The antibody Fv in this design covers a largely acidic patch on a GNAT family N-acetyltransferase. A helix runs into a loop rich in aspartate and glutamate, with a tyrosine just beyond it, while neighboring segments add lysines and some hydrophobic surface.

Target: MKLERVVYPMIRHATLEDLNILLDLDNDIEYSEMENIIKLERVLVYENEDKLIGWLRYNMFWDHIPFLNKLYILKPYRNKGIGLELMNYWETELRAMGHYLAMTSSLAEESAQHFYRKLEYQDAGSFVLPGENLEIIFVKQLGQV

Starting design: VH: QVQLVQSGAEVKKPGSSVKVSCKASGYTLRDYRLHWVRQAPGQGLEWIGYILAKADFEEYNQKFKDKATITADESTNTAYMELSSLRSEDTAVYYCARGPPAFGYWGQGTLVTVSS VL: DIQMTQSPSTLSASVGDRVTITCSASSSVFRLHWYQQKPGKAPKLLIYTASKLASGVPARFSGSGSGTEFTLTISSLQPDDFATYYCHQDSEDSDTFGQGTKVEVK

Folding the sequences together gives this model.
């Protein structure tokens, strides 16, 4: 009966017990910052029967707009809809917190841009950091008041 | 105190196999990736792969995908690396290693010598 | 894979010298690490994430850099510092090391 209301039993917020394994696996964040965003409840973990599968972390653009910084699914679990489940859970929580916008970015050469476009994220600009390729900024309107 | 203790040196003939162990103490092996790194005589360091028992997953450097098999026995807190179809160029010191941070913990190394 | 190139391959120096070793990456790297290795011994972590000193490492060692260019500096070389140094990048898909820089007595 409630098949249309998805319950995500495999998704939870990270705790400090996850800190060391996440620092081991995630090479795109400062060690102290991972601890900070876990404490702020800005890290989601996908776990099935104590088996780690993936994680999502975000922070706040301009101190108030959720900005997805990492969505990572371990190789054996890719292409099974797990990334979509994490994004749906995240966006649902953002709506419940009163957020009307979500942001992310992707390198122009990465296939991740197609994933975000399918999730109705739209181009909102781009930037280039020194020595790096073009980064596309994406924005999604989560809903109307 | 985190410690990684490896099995002793091995001398092998070409075409045979060898299994090197890495016993972890001071932590639970399944909770961290356990990496293997080799160093041929007079050469630099070369990453072979890792096991992450918590994710039921191993990953290998493409160069070693058909050479190395990494396993773990959680009941003895020990990781293993098996090298198959040994050739003389497989002669090296083999290390296990763990982080975080980086590879902050290393085994003492296991010399595998492959000679006729 | 991200290729790591160290320079120089060999460096002759005297006690008290300032020693600088560089590591270049083929594409941008966030976590870059430095190790010291003495003959017959396992590598020892010196610097992690470009600039952070590992536990027990003397303050004369420092690291800097970001993106594709990184530097290990020994401000005043000591007798214990004659060794081979390696840079290392870690990623979710692979780890790669530089080819090494041997620091030897002049």
């Amino acid at each position: 009966m409630k098949l249309e209301r998805v319950v995500y039993p495999m998704i939870r917020h990270a705790t400090l017990e996850d800190l060391n394994i996440l620092l081991d696996l995630d090479n795109d964040i400062e060690y102290s910052e991972m601890e900070n965003i876990i404490k702020l409840e800005r890290v989601l973990v996908y776990e099935n029967e104590d088996k780690l599968i993936g994680w999502l972390r975000y922070n706040m653009f301009w101190d108030h707009i959720p900005f997805l910084n990492k969505l990572y699914i371990l190789k054996p679990y890719r292409n099974k809809g797990i990334g979509l489940e994490l994004m749906n859970y995240w966006e649902t929580e953002l709506r419940a917190m009163g957020h009307y916008l979500a942001m992310t970015s992707s390198l122009a050469e990465e296939s991740a841009q197609h994933f975000y476009r399918k999730l109705e994220y739209q181009d909102a600009g781009s930037f280039v950091l020194p020595g790096e390729n073009l980064e596309i900024i994406f924005v999604k309107q989560l809903g109307q008041v | 105190q985190v410690q990684l203790v490896q099995s002793g040196a091995e001398v092998k003939k070409p075409g045979s196999s060898v299994k090197v162990s890495c016993k972890a103490s001071g932590y639970t092996l399944r909770d961290y990736r356990l990496h293997w790194v080799r160093q041929a005589p007079g050469q630099g360091l070369e990453w072979i792969g890792y096991i992450l028992a918590k994710a039921d997953f191993e990953e290998y450097n493409q160069k070693f995908k058909d050479k190395a098999t990494i396993t773990a026995d959680e009941s003895t807190n020990t990781a293993y690396m098996e090298l198959s179809s040994l050739r003389s160029e497989d002669t090296a010191v083999y290390y296990c290693a763990r982080g975080p941070p980086a590879f902050g913990y290393w085994g003492q190394g296991t010399l595998v010598t492959v000679s006729s | 894979d991200i290729q790591m190139t160290q320079s120089p391959s060999t460096l002759s120096a005297s006690v008290g010298d300032r020693v600088t070793i560089t590591c270049s990456a083929s594409s941008s790297v966030f976590r870059l690490h430095w190790y010291q290795q003495k003959p017959g011994k396992a590598p020892k972590l010196l610097i992690y994430t470009a600039s952070k000193l590992a536990s027990g490492v003397p303050a004369r060692f420092s690291g800097s850099g970001s993106g594709t260019e990184f530097t290990l500096t020994i401000s005043s070389l000591q007798p214990d510092d004659f060794a081979t140094y390696y840079c290392h990048q870690d990623s979710e898909d692979s780890d790669t090391f530089g080819q090494g820089t041997k620091v030897e007595v002049k």

Residues are numbered sequentially along each chain, not by an antibody numbering scheme. All structures and binding effects here are computed predictions rather than measurements. Each mutant is compared with its parent, the best design up to that point.

## Heavy-chain Y32→N, light-chain S28→L

The predicted effect of this pair on binding is about neutral. Heavy-chain N32 keeps the tyrosine's hydrogen bond to target N20 but loses its packing, while light-chain L28 still rests against target E132 without serine's hydrogen bond. A new salt bridge from heavy-chain K54 to target D50 may offset those losses. The parent stays.

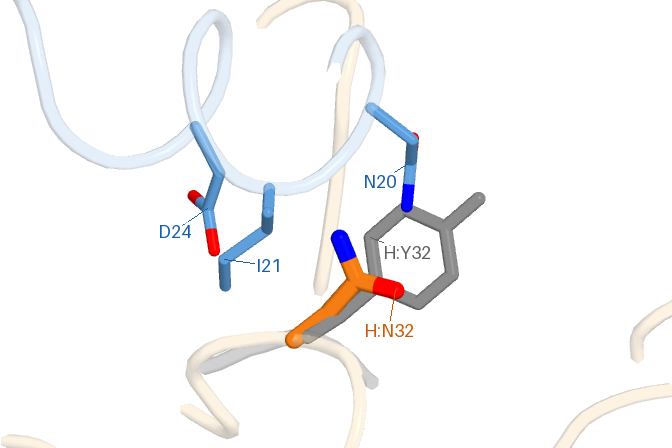
Heavy-chain Y32→N beside target N20, I21 and D24, with the old side chain in gray, the new one in orange and target residues in blue. These views use one predicted model apiece and draw its polar contacts as dashes; the discussion ignores those that don't recur across predictions.

## Light-chain D90→N

This mutant should bind more tightly than the parent. The aspartate hydrogen-bonds to target N27 through its backbone; the asparagine uses its side chain here, and light-chain R31 gains a hydrogen bond to target Y31. Removing a negative charge near the acidic loop is a plausible reason for the gain. The mutation is carried forward.

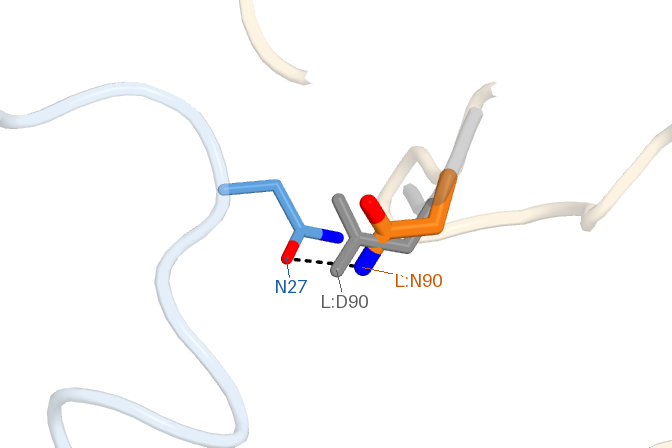
Light-chain D90→N with target N27.

## Heavy-chain R33→V, F57→Q and P100→L

With these mutations, the antibody is expected to bind less readily. Heavy-chain V33 keeps a backbone hydrogen bond to target D24 but gives up arginine's salt bridge there and its packing against target L25. Heavy-chain Q57 and L100 each trade one packing partner for another, and heavy-chain K54 and A55 lose backbone hydrogen bonds. The missing salt bridge is a likely contributor, though it is not tested alone. All three are dropped.

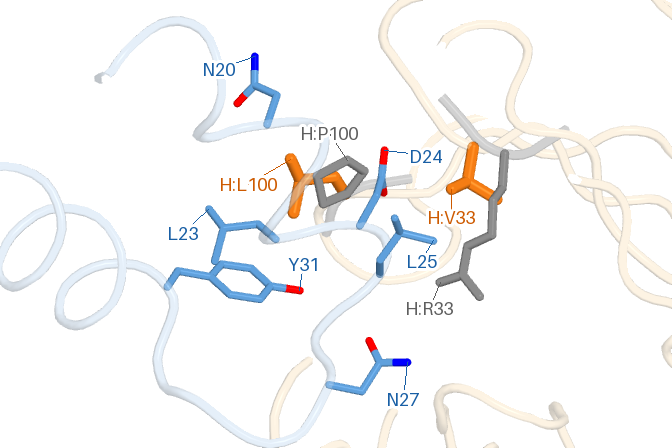
Heavy-chain P100→L and R33→V among target N20, L23, D24, L25 and Y31.

## Heavy-chain A102→G, light-chain S91→G

Modelled recognition of the target is better in this mutant. Heavy-chain G102 loses alanine's backbone hydrogen bond to target Y31, and light-chain G91 keeps serine's to target N27, so the contacts do not explain the gain. Glycine may let one or both loops settle more comfortably. This becomes the parent.

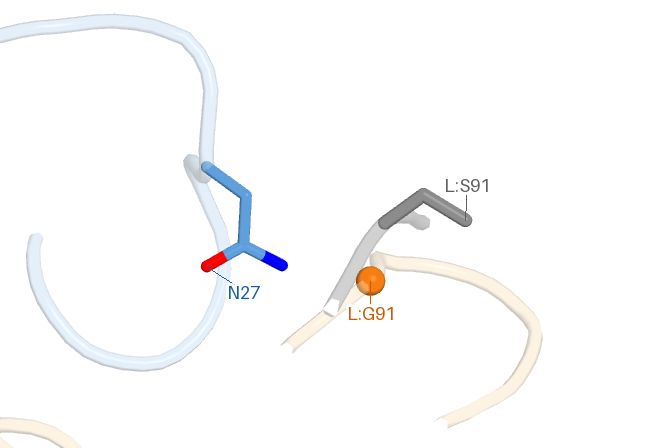
Light-chain S91→G next to target N27.

## Heavy-chain R30→N, D31→Y and Y32→N

The computed effect on binding is unfavorable. Heavy-chain R30 holds target D50 with a salt bridge and a hydrogen bond, and the shorter, neutral asparagine makes neither. Heavy-chain K54 also loses its bridge to that aspartate. Heavy-chain Y31 only grazes the target, and heavy-chain N32 sheds packing on target N20. Since Y32→N is tolerated in an earlier pair, suspicion falls mainly on losing the arginine. The parent stays.

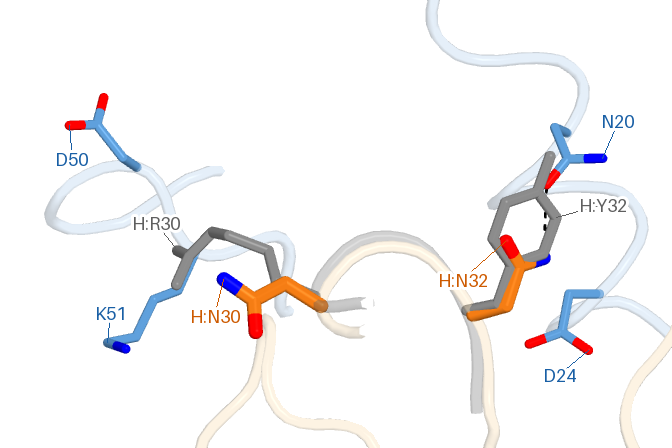
Heavy-chain Y32→N and R30→N with target N20, D24, D50 and K51.

## Heavy-chain D31→T

This mutant should bind about as well as the parent. Both side chains merely brush target I21, which suggests that neither does much at the interface. The mutation is not kept.

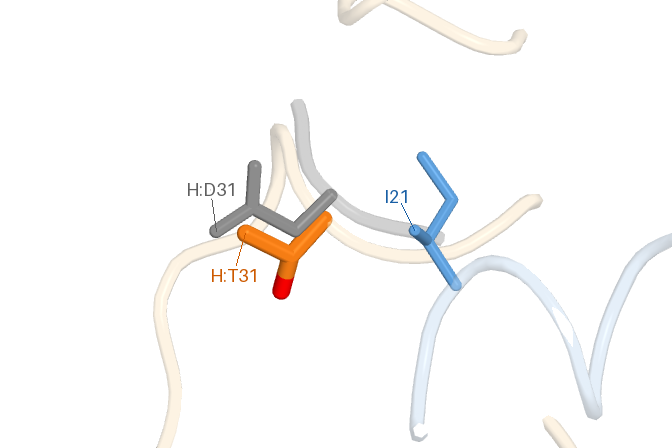
Heavy-chain D31→T near target I21.

## Heavy-chain F57→V

With valine here, the antibody is predicted to bind much as before. Phenylalanine lies against target K75 and P76, and valine against target L74 and P76. A smaller hydrophobic group appears sufficient but offers no advantage, so phenylalanine stays.

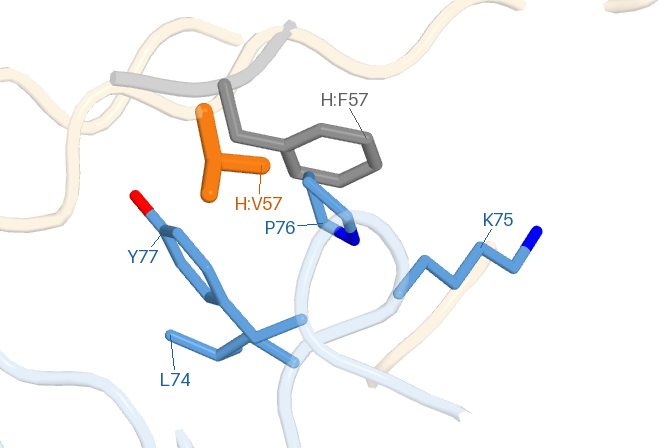
Heavy-chain F57→V beside target L74, K75, P76 and Y77.

## Heavy-chain P100→I and G102→Y, light-chain F30→Y

Predicted recognition is far poorer. In the parent, heavy-chain P100 sits against target L23 and D24, heavy-chain G102 skims target Y31, and light-chain F30 covers the acidic loop. The mutant cannot be placed reliably on the target, so its contacts are unknown. Extra bulk in the third heavy-chain loop is one possible cause. None is kept.

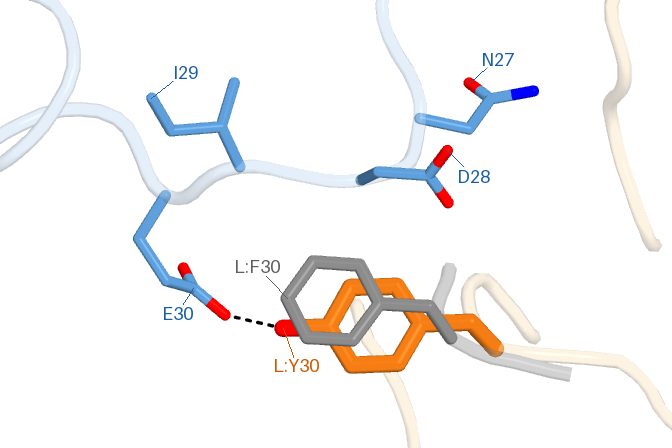
Light-chain F30→Y with target N27, D28, I29 and E30.

## Heavy-chain D31→R and L52→G, light-chain R31→N

The modelled effect on binding is strongly unfavorable. Light-chain R31 reaches the backbone of target D26 and I29 and also contacts target Y31, whereas asparagine engages only target N27. Heavy-chain G52 loses leucine's packing on target L25, heavy-chain R31 hardly meets the target, and heavy-chain R30 lets go of target D50. With losses on both chains, no single mutation can take the blame. The parent stays.

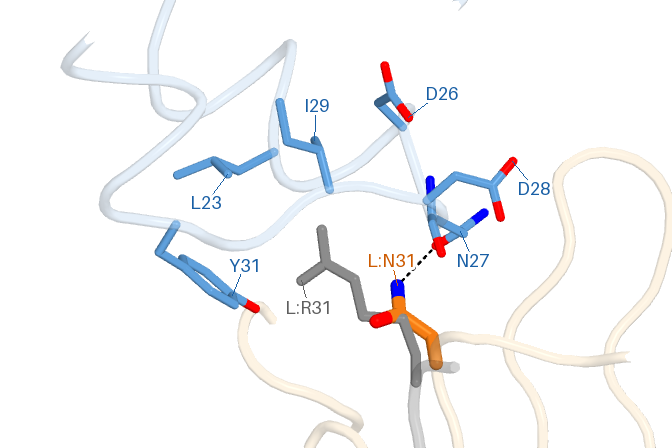
Light-chain R31→N among target L23, D26, N27, I29 and Y31.

## Heavy-chain G102→W, light-chain N90→D

This mutant should bind far less tightly than the parent. Unlike glycine, the tryptophan packs against target D24 and hydrogen-bonds to it, but heavy-chain P100 and P101 lose their packing on target L23 and Y31, respectively. Light-chain D90 keeps a backbone bond to target N27 while restoring the negative charge. Crowding and repulsion may both contribute, and the pair is dropped.

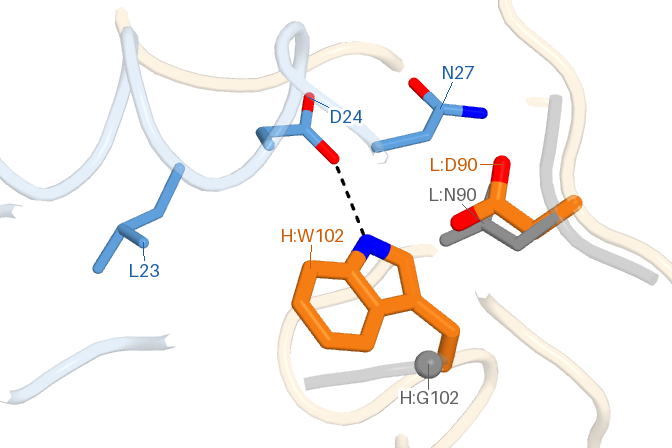
Heavy-chain G102→W and light-chain N90→D with target L23, D24 and N27.

## Light-chain E92→Q

The antibody is expected to bind about as readily as before. Glutamate forms a salt bridge with target K70 but sits near the like charges of target D26 and D28. Glutamine avoids that repulsion and hydrogen-bonds to target K70 and the backbone of target L25, still resting on target Y72. The gains and the lost bridge seem to cancel, and glutamate stays.

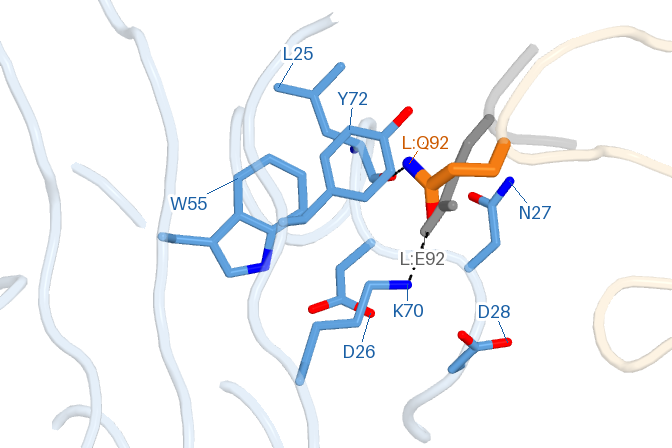
Light-chain E92→Q among target L25, D26, D28, K70 and Y72.

## Light-chain F30→L

Computed recognition is poorer with leucine. The phenylalanine ring spans target D28, I29 and E30, while leucine reaches only the first two. Neighboring light-chain R31 also loses its hydrogen bond to target Y31, but neutral mutants lose that too, so reduced coverage is the likelier cause. Phenylalanine stays.

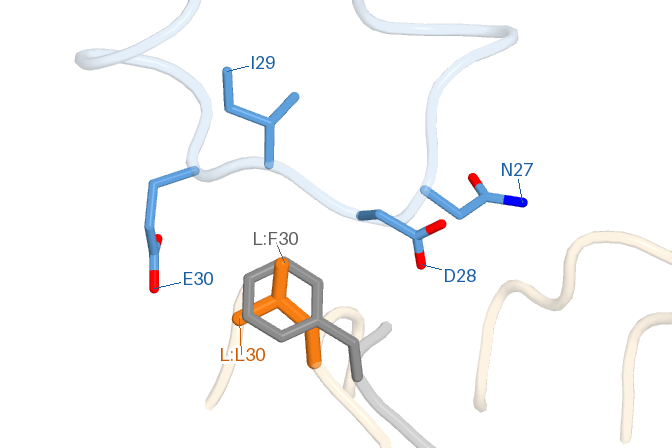
Light-chain F30→L beside target N27, D28, I29 and E30.

## Heavy-chain L52→T and G99→V, light-chain G91→S

The predicted effect on binding is sharply unfavorable. Heavy-chain T52 only brushes target L25, where leucine packs. Heavy-chain V99 makes more contact with target D24 than glycine does, but heavy-chain P100 comes off target L23. Light-chain S91 keeps the backbone bond to target N27. Lost hydrophobic contact and the replacement of two glycines could each matter. The parent stays.

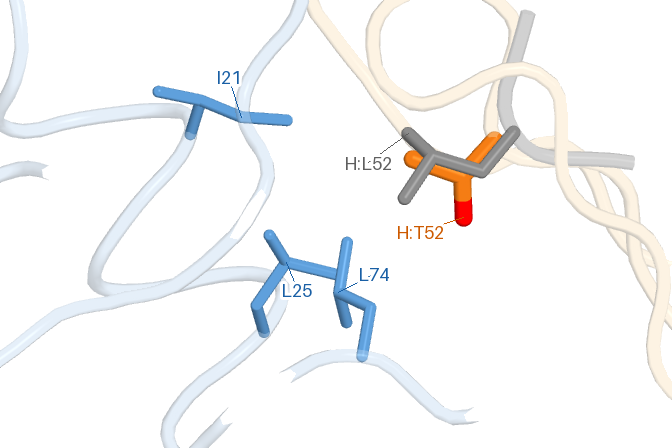
Heavy-chain L52→T with target I21, L25 and L74.

## Light-chain F30→L and G91→L

This mutant should bind much less tightly. Light-chain L30 again misses target E30, while light-chain L91 preserves the backbone bond to target N27. The drop exceeds that of F30→L alone, pointing to an added cost at position 91 that the contacts do not show, perhaps strain in the loop. Neither is kept.

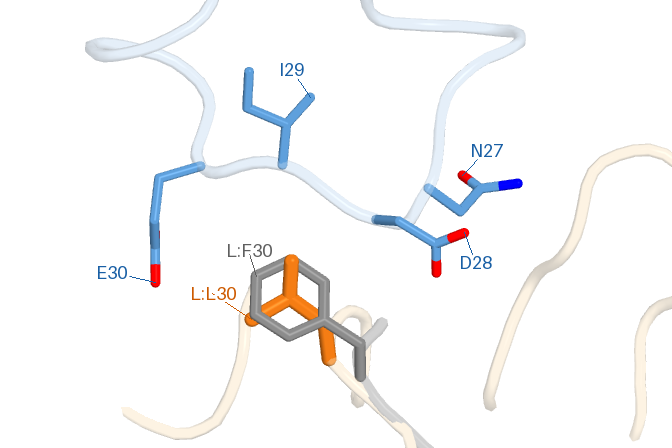
Light-chain F30→L near target N27, D28, I29 and E30.

## Light-chain F30→R

With arginine, the antibody is modelled to bind much as before. The ring's packing across target D28, I29 and E30 gives way to a salt bridge with D28, and nearby hydrogen bonds are reshuffled, with some lost. Charge pairing may repay the missing packing in a way leucine cannot. The parent stays.

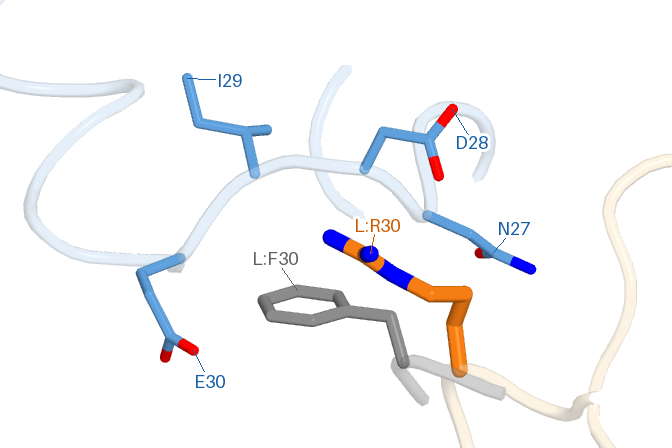
Light-chain F30→R with target N27, D28, I29 and E30.

## Heavy-chain A53→L, light-chain R31→K and D93→E

Predicted recognition is better in this mutant. Light-chain K31 keeps arginine's hydrogen bonds to the backbone of target D26 and I29 and its packing, though not the hydrogen bond to target Y31. The longer light-chain E93 bridges to target R78, where aspartate pairs with target K75. Heavy-chain position 53 has no lasting target contact either way. Credit cannot be divided among the three, and all are carried forward.

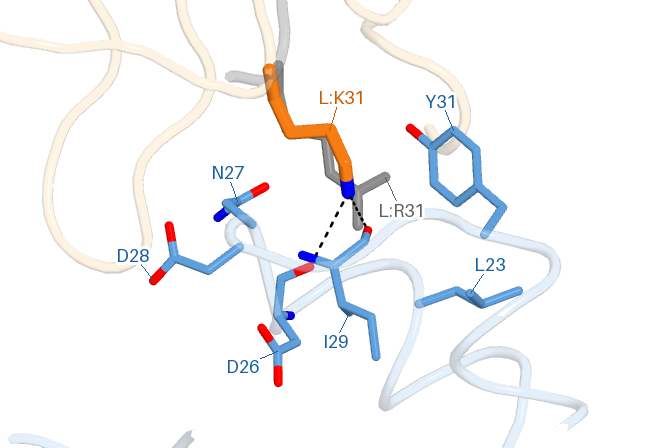
Light-chain R31→K among target L23, D26, N27, I29 and Y31.

## Heavy-chain F57→L and G99→D

The computed effect on binding is strongly unfavorable. In the parent, heavy-chain F57 rests on target K75 and P76, and heavy-chain G99 just touches target D24; the mutant yields no trustworthy complex to compare. Because position 57 tolerates valine, the likelier problem is placing a new aspartate beside the target's own. The pair is dropped.

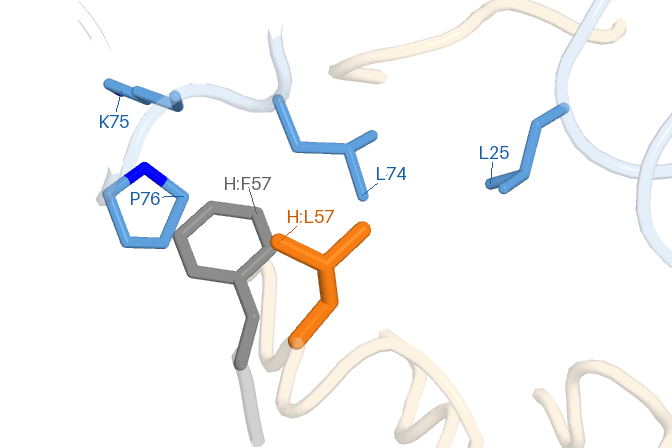
Heavy-chain F57→L beside target L25, L74, K75 and P76.

## What this target wants

The best design carries heavy-chain A53→L and A102→G with light-chain R31→K, D90→N, S91→G and D93→E. It is predicted to bind far better than the starting design, with a confidently modelled interface.

Final design: VH: QVQLVQSGAEVKKPGSSVKVSCKASGYTLRDYRLHWVRQAPGQGLEWIGYILLKADFEEYNQKFKDKATITADESTNTAYMELSSLRSEDTAVYYCARGPPGFGYWGQGTLVTVSS VL: DIQMTQSPSTLSASVGDRVTITCSASSSVFKLHWYQQKPGKAPKLLIYTASKLASGVPARFSGSGSGTEFTLTISSLQPDDFATYYCHQNGEESDTFGQGTKVEVK

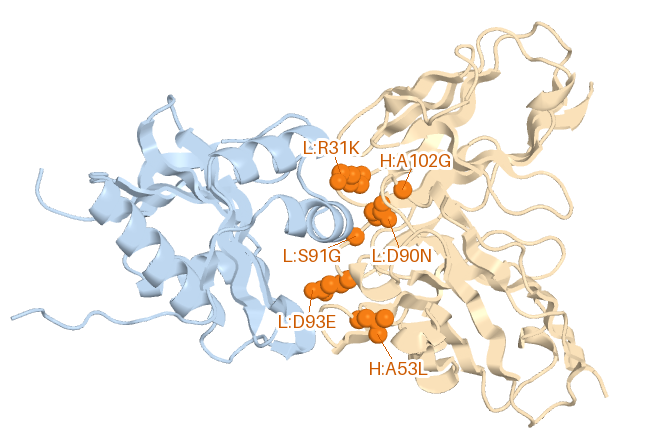
The final complex, with the target in pale blue, the antibody in pale orange and side chains that differ from the start as orange spheres.

The predictions favor long, positive side chains facing the acidic surface: heavy-chain R33 at target D24, heavy-chain R30 and K54 at target D50, light-chain K52 at target E30, and lysine or arginine at light-chain 31 to reach the loop backbone. Neutral asparagine is preferred to aspartate at light-chain 90. Acidic residues fit where they have a partner, as heavy-chain D56 and E59 do in target K51 and K75, and light-chain E92 and E93 in target K70 and R78.

The favored packing comes from heavy-chain L52 on target L25, heavy-chain P100 and P101 around target L23 and Y31, and light-chain F30 across the acidic loop, where arginine does about as well. Heavy-chain 31 accepts threonine and 57 accepts valine, without gain.

The predictions argue against leucine at light-chain 30. With less certainty, since these mutations come in groups, they also argue against shortening the arginines to neutral residues, trimming heavy-chain L52, or replacing the glycines at heavy-chain 99 and 102 and light-chain 91 with anything bulky or acidic.